Scientist: A proline on a target loop sits against a leucine and a phenylalanine of this nanobody. The target is the protein component of ribonuclease P from the Nitrospinae/Tectomicrobia group.

Its sequence is: MRIRRGAEFALVLRKGRKRGNPLFTLHILRTEGAAVRLGVIASRGAGGAVQRNRAKRLLREAFRRLRPGLPPGLDMVAVAKRPLAEAGLSDVEGALRDALDRSGR

The starting nanobody is: EVQLVESGGGVVQPGRSLRLSCAASGFRFRVALLHWVRQAPGKGLEWIGNIFTPRVINYNPSLKSLVTISRDDSTNTLYLQMNSLRAEDTAIYYCARSDLDGDSYIMDYWGKGTLVTVSS

Structure prediction before any mutation:
Amino acid sequence: MRIRRGAEFALVLRKGRKRGNPLFTLHILRTEGAAVRLGVIASRGAGGAVQRNRAKRLLREAFRRLRPGLPPGLDMVAVAKRPLAEAGLSDVEGALRDALDRSGR
Amino acid sequence: EVQLVESGGGVVQPGRSLRLSCAASGFRFRVALLHWVRQAPGKGLEWIGNIFTPRVINYNPSLKSLVTISRDDSTNTLYLQMNSLRAEDTAIYYCARSDLDGDSYIMDYWGKGTLVTVSS
Repeated sequence: MRIRRGAEFALVLRKGRKRGNPLFTLHILRTEGAAVRLGVIASRGAGGAVQRNRAKRLLREAFRRLRPGLPPGLDMVAVAKRPLAEAGLSDVEGALRDALDRSGR
Repeated sequence: EVQLVESGGGVVQPGRSLRLSCAASGFRFRVALLHWVRQAPGKGLEWIGNIFTPRVINYNPSLKSLVTISRDDSTNTLYLQMNSLRAEDTAIYYCARSDLDGDSYIMDYWGKGTLVTVSS
């Protein structure tokens, strides 16, 4: 489940709670309804084209693994950082879970 | 409570290698940003490097050729491998953890340190 429109990205970035780590910054917004969605931003700061594509892939797969356990009504945007493309999938999944746990405190 | 306990220090001859350990507890080790820092007698703190995942490691450029940072998530242990030790590597070596909830990643917890003396 992906966030696909620029206005939706902008809303989450502006209004969402922010939690960071060395791999990415996660913005989290509670919404009405049941959908749990992730948008991924990987700009030139996250590396070259290969690195950016890998970063997007890692975040999306980590999200897919976590999504069944998440509460309904979440819009999230992950902003990738340069080291993300160097990480393994299980590390990205762990970091994503940790950022979500810290946001619910 | 958060605990960081360094070990492996001691007296070692110049040119030899030494591995320091930092046993961690009281936090999610796997997702922590961890550092090694040292302080030579009469000097300020010198950052050695940090690690966030087994593959995401940053080093002080002046020390990069001499040290290796690693970690074992199954034992919650951080390691510092030091090679070709010199007298100027004599220092108290600390491990530290960054607070990820702030923008600056301030090191909020420190171990008590372990003394390494490089002496013939």

Colleague: That proline is P22, numbering sequentially along each chain, with no antibody scheme. Every structure and effect we discuss is computed, and none rests on a binding measurement. Each candidate is compared with the parent, the best design so far.

Scientist: I need a binder at least as good as the parent. Does D101E in CDR3 clear that bar?

Colleague: No, it is predicted to fall far short. Binder D101 forms a salt bridge with target R102, while the glutamate candidate has no reliable pose. The charge is the same, so the extra methylene may misplace the carboxylate.

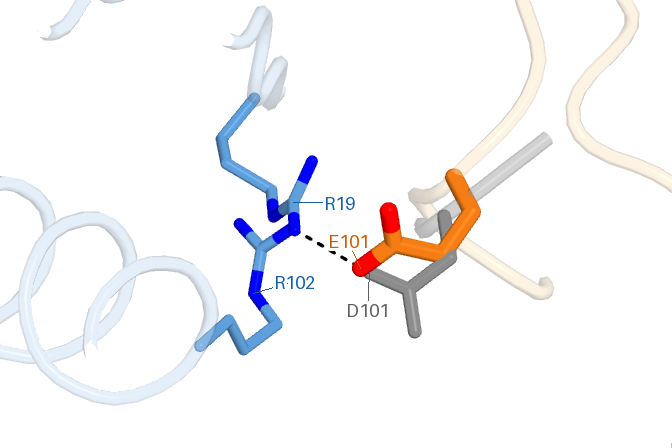
D101E near target R19 and R102, with the old side chain gray, the new one orange and target residues blue. Here and below, any dashes link polar atoms that lie close in one sampled model; a bond that most other predictions lack is treated as absent in the text.

Scientist: Is R28S, in CDR1, a stronger binder than the parent?

Colleague: No, it is predicted to be about equivalent. Binder R28 makes salt bridges with target D98 and D101, and serine keeps no lasting contact. Those bridges may add little, as is common where water competes for the charges.

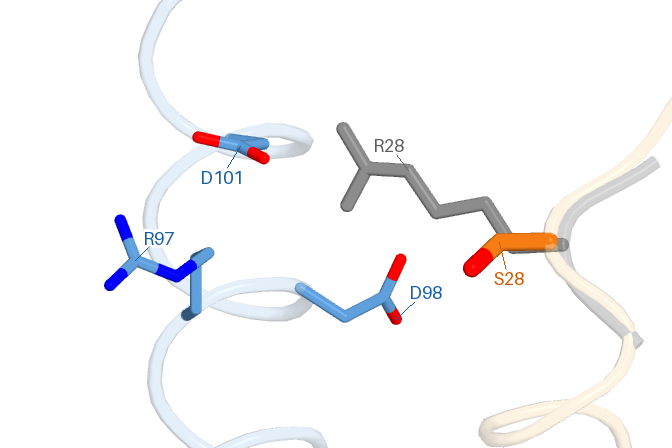
R28S beside target R97, D98 and D101.

Scientist: Is binding gained or reduced with L100G in CDR3?

Colleague: Greatly reduced, in the prediction. The leucine only grazes target G20, N21, P22 and R102, yet with glycine no dependable complex emerges. Its bulk may support the loop's shape, which flexible glycine would loosen.

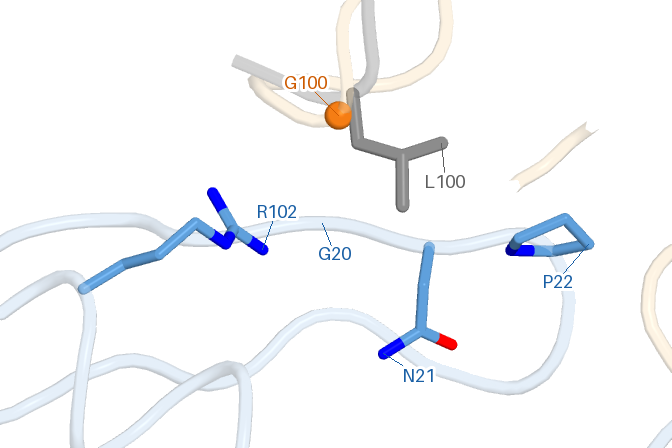
L100G with target G20, N21, P22 and R102.

Scientist: Does R55E in CDR2 impair binding?

Colleague: Yes, predicted binding is badly impaired. Binder R55 lies near the like charge of target R54, but reversing its charge leaves the nanobody's placement uncertain. Target E86 and D91 are also nearby and might repel a glutamate.

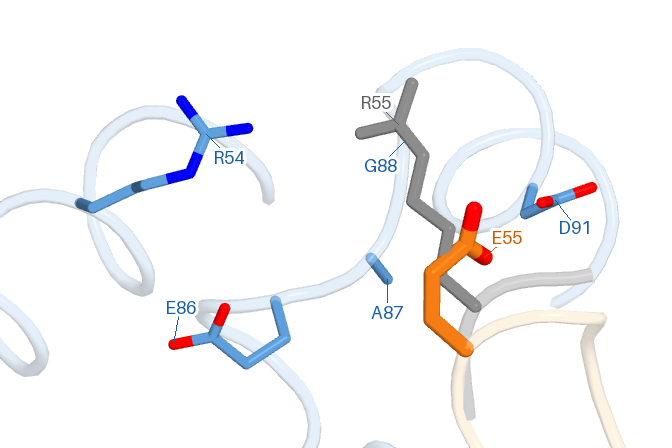
R55E among target R54, E86, A87, G88 and D91.

Scientist: Rank L100P against the parent. Which binds more strongly?

Colleague: The parent, by a wide predicted margin. Leucine's light contact with the target's P22 region and R102 gives way to an unsettled pose. Proline restricts the backbone and removes an amide hydrogen, which could distort CDR3.

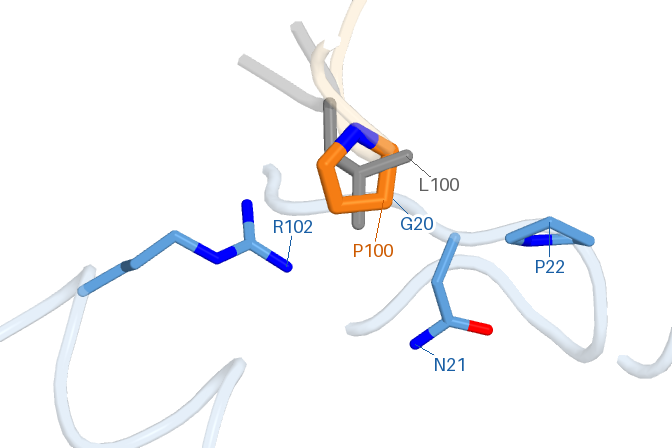
L100P near target G20, N21, P22 and R102.

Scientist: Does T53L in CDR2 at least match the parent?

Colleague: No, its computed binding falls far below. Binder T53 rests against D91 on a target helix, and leucine yields no convincing pose. A larger, nonpolar side chain probably suits that acidic surface poorly.

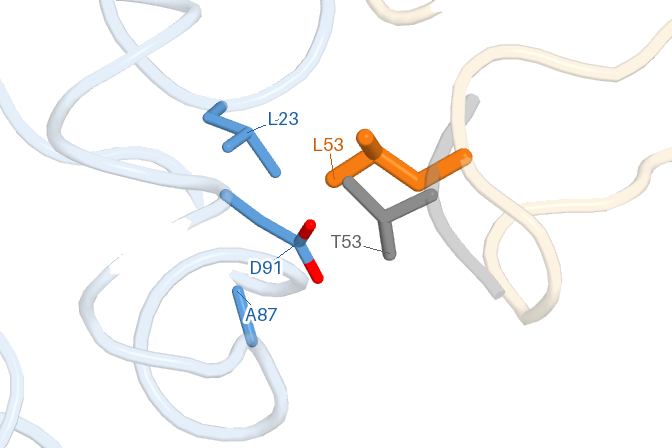
T53L beside target L23, A87 and D91.

Scientist: Does L33N in CDR1 make a stronger binder?

Colleague: No, it is predicted to be much weaker. Binder L33 lies against target P22, whereas the asparagine candidate cannot be placed with confidence. A polar amide is likely a poor partner for proline's hydrocarbon ring.

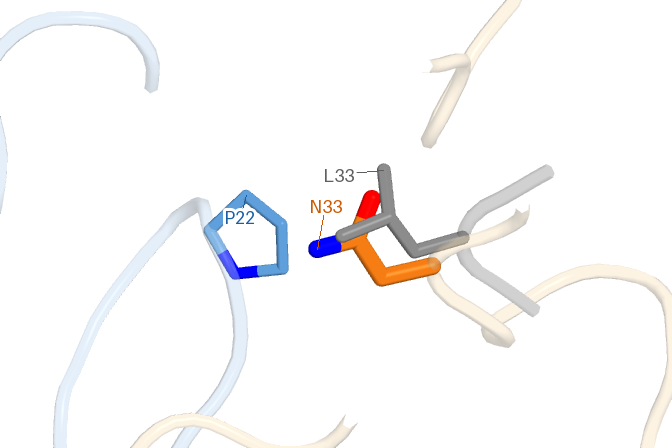
L33N next to target P22.

Scientist: Do we gain or lose binding with R28Y?

Colleague: We lose a great deal, by the prediction. Arginine's pairing with target D98 and D101 gives way to no trustworthy pose. Since serine is tolerated, lost charge alone doesn't explain it; the bulky ring may be hard to accommodate.

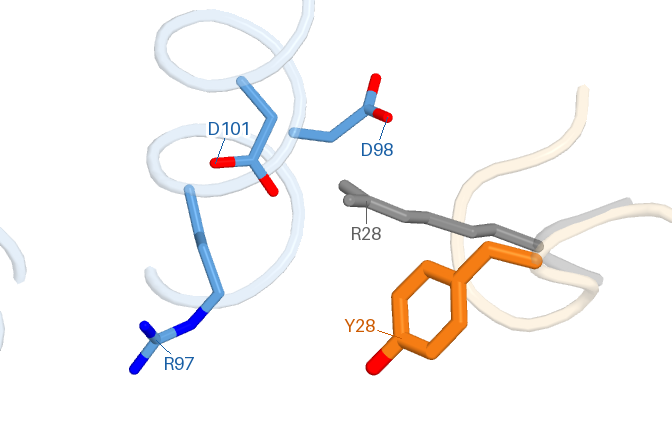
R28Y overlaid on the parent's pose, with target R97, D98 and D101.

Scientist: Does R28K impair binding?

Colleague: No, predicted binding is left essentially intact. Lysine keeps the positive charge and the salt bridges to target D98 and D101. With no clear gain, the starting design remains the parent.

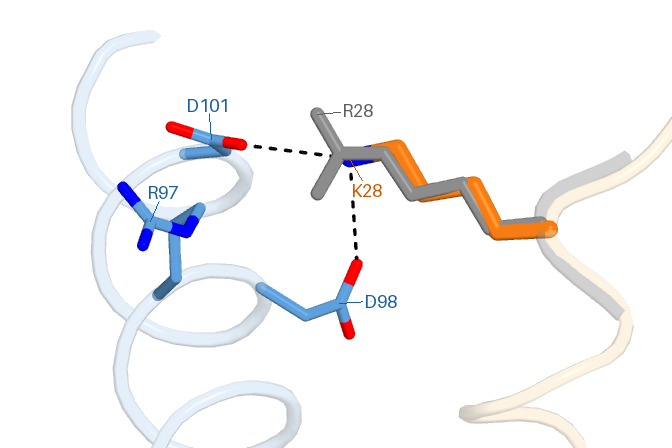
R28K alongside target R97, D98 and D101.

Scientist: Which binds more strongly, the parent or F52L in CDR2?

Colleague: The parent is expected to, by far. Binder F52 nestles against target N21, P22, L23 and A95, and with leucine the pose is uncertain. The broad ring probably spans loop and helix in a way leucine cannot.

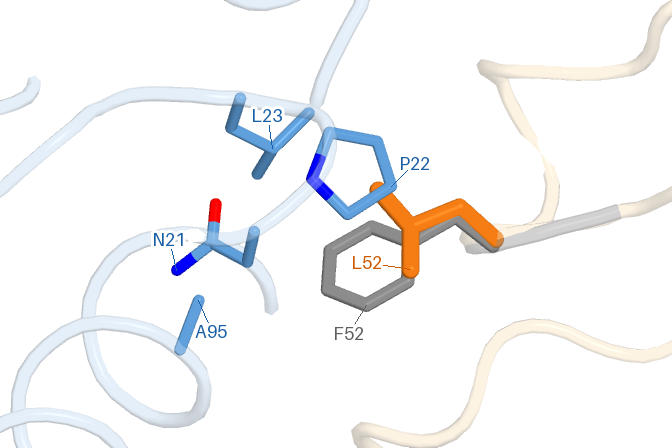
F52L overlaid on the parent's pose, with target N21, P22, L23 and A95.

Scientist: Does G102V in CDR3 meet the parent's standard?

Colleague: Yes, and it is predicted to surpass it. Neither glycine nor valine holds a contact with the target, and binder R30 loses its hydrogen bond to the backbone of target S90. The contacts don't explain the gain, though valine may limit the loop's flexibility. This candidate becomes the parent.

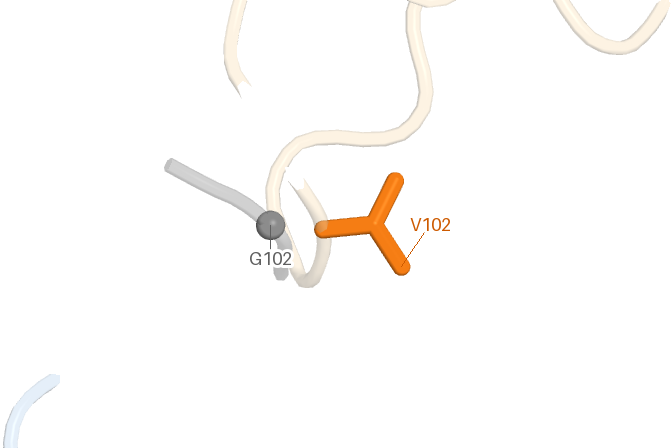
G102V, with no target residue close enough to draw.

Scientist: Is S104N, also in CDR3, stronger than this new parent?

Colleague: Yes, stronger in the prediction. Neither serine nor asparagine consistently touches the target, so any effect is presumably indirect, perhaps through the loop's conformation. The parent now carries G102V and S104N.

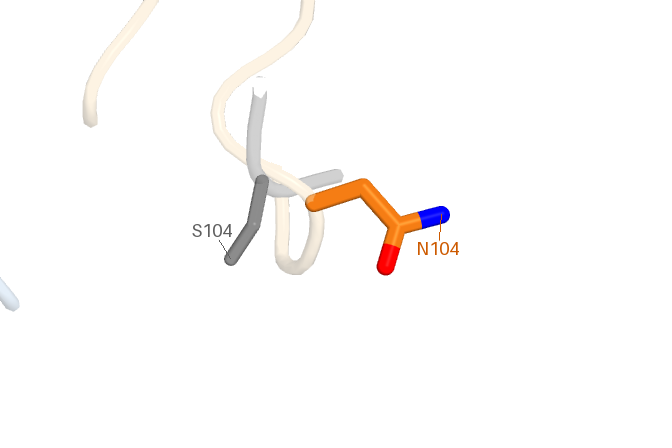
S104N, with no target residue within drawing range.

Scientist: Is binding gained or reduced with Y105W in CDR3?

Colleague: Predicted binding is reduced. Binder Y105 lies against target G20 and N21 and hydrogen-bonds to the N21 backbone and K81. Tryptophan keeps no stable contact, and binder L100 loses its packing against target R102. The larger ring system may not fit.

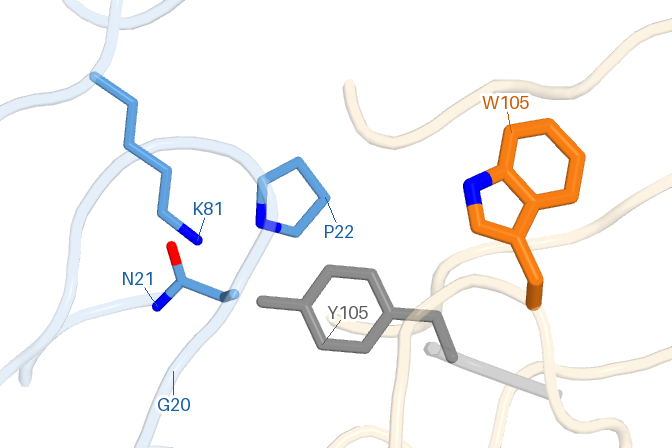
Y105W near target G20, N21, P22 and K81.

Scientist: Does the neighbouring mutation, I106P, impair binding?

Colleague: No, it improves modelled binding. Neither residue engages the target steadily, so the contacts offer no explanation. Proline might hold CDR3 in a useful shape beside Y105. It joins G102V and S104N in the parent.

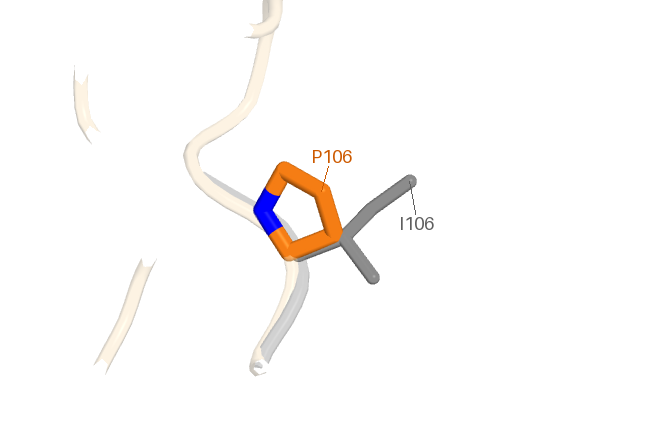
I106P, with no target residue near enough to show.

Scientist: How does Y105F rank against the parent?

Colleague: They look equivalent in the prediction. Phenylalanine gives up tyrosine's hydrogen bonds but still covers target G20 and N21, and adds P22. Binder L100 trades target R102 for N21, and binder R55 loses its contact with target E86. Ring fit seems to matter more than the hydroxyl. The parent keeps tyrosine.

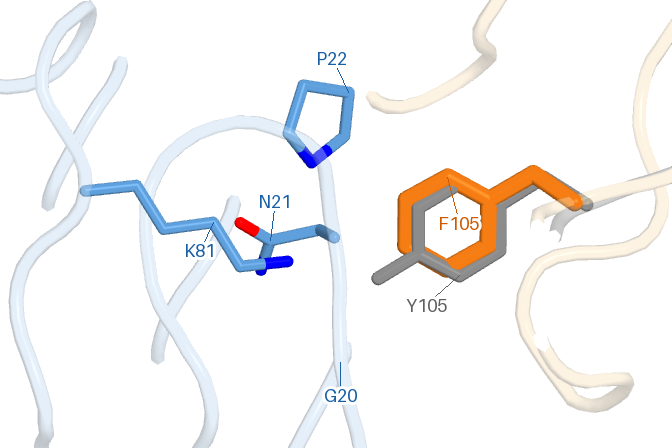
Y105F with target G20, N21, P22 and K81.

Scientist: Is L100Y at least as good as the parent?

Colleague: No, it is predicted to fall far short. The parent's leucine leans on target R102, while tyrosine lies against G20, N21 and P22. Binder Y105 loses contact with target G20, although binder R30 gains a hydrogen bond to target S90. The new ring may compete with Y105 for the same surface.

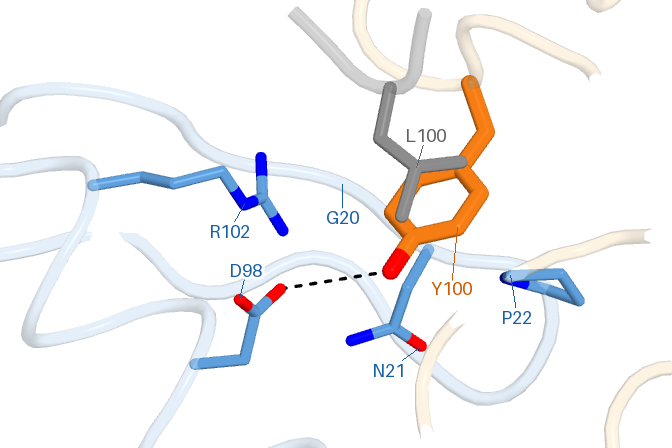
L100Y among target G20, N21, P22, D98 and R102.

Scientist: Is L33I a stronger binder?

Colleague: No, it is computed to be weaker. Both isomers touch target P22. Binder R28 even adds packing against target D101, and binder R30 a hydrogen bond to target S90, so the contacts don't account for the loss. Branching closer to the backbone may fit less well.

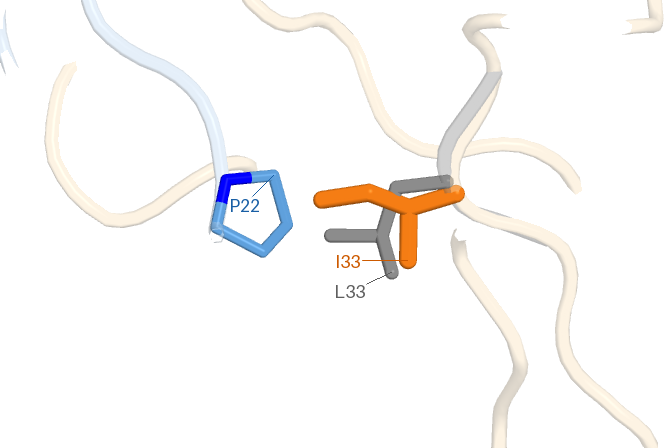
L33I beside target P22.

Scientist: Does binding rise or fall with R55F?

Colleague: It is predicted to fall. The parent's arginine rests against target E86, despite nearby R54, while phenylalanine only brushes E86. As glutamate also fares poorly, a long, positive side chain seems to suit this partly acidic patch.

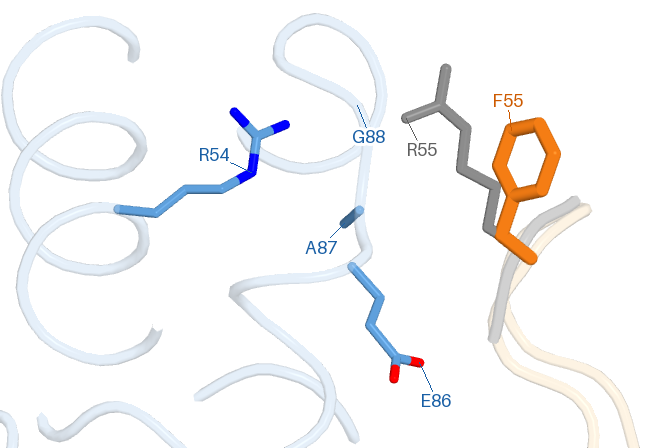
R55F near target R54, E86, A87 and G88.

Scientist: Which design is best overall?

Colleague: The one carrying G102V, S104N and I106P. It is predicted to bind far better than the start, and its interface is modelled with confidence.

Its sequence is: EVQLVESGGGVVQPGRSLRLSCAASGFRFRVALLHWVRQAPGKGLEWIGNIFTPRVINYNPSLKSLVTISRDDSTNTLYLQMNSLRAEDTAIYYCARSDLDVDNYPMDYWGKGTLVTVSS

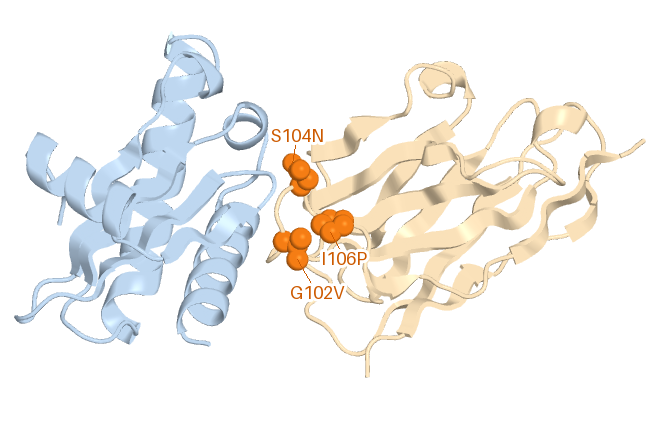
The whole final complex, with the target pale blue, the binder pale orange and the side chains from G102V, S104N and I106P as orange spheres.

Scientist: So what does this target want from a binder?

Colleague: Around target P22, the predictions favor a close nonpolar fit: leucine at binder position 33, phenylalanine at 52, and tyrosine or phenylalanine at 105. Along the target's helices, they favor the binder's small, polar T53 against D91, its R55 against E86, its L100 against R102, and its short, acidic D101 paired with R102 and R105. Binder R30, V31 and V56 also make contact but are untested, while position 28 accepts arginine, lysine or serine.

The predictions argue against the aromatic replacements at binder positions 28, 55 and 100, tryptophan at 105, an acid at 55, and glycine or proline at 100. Even conservative changes such as D101E and L33I carry a cost. They favor keeping the contacting side chains and tuning the CDR3 residues between them, with valine at 102, asparagine at 104 and proline at 106, possibly because these steady the loop.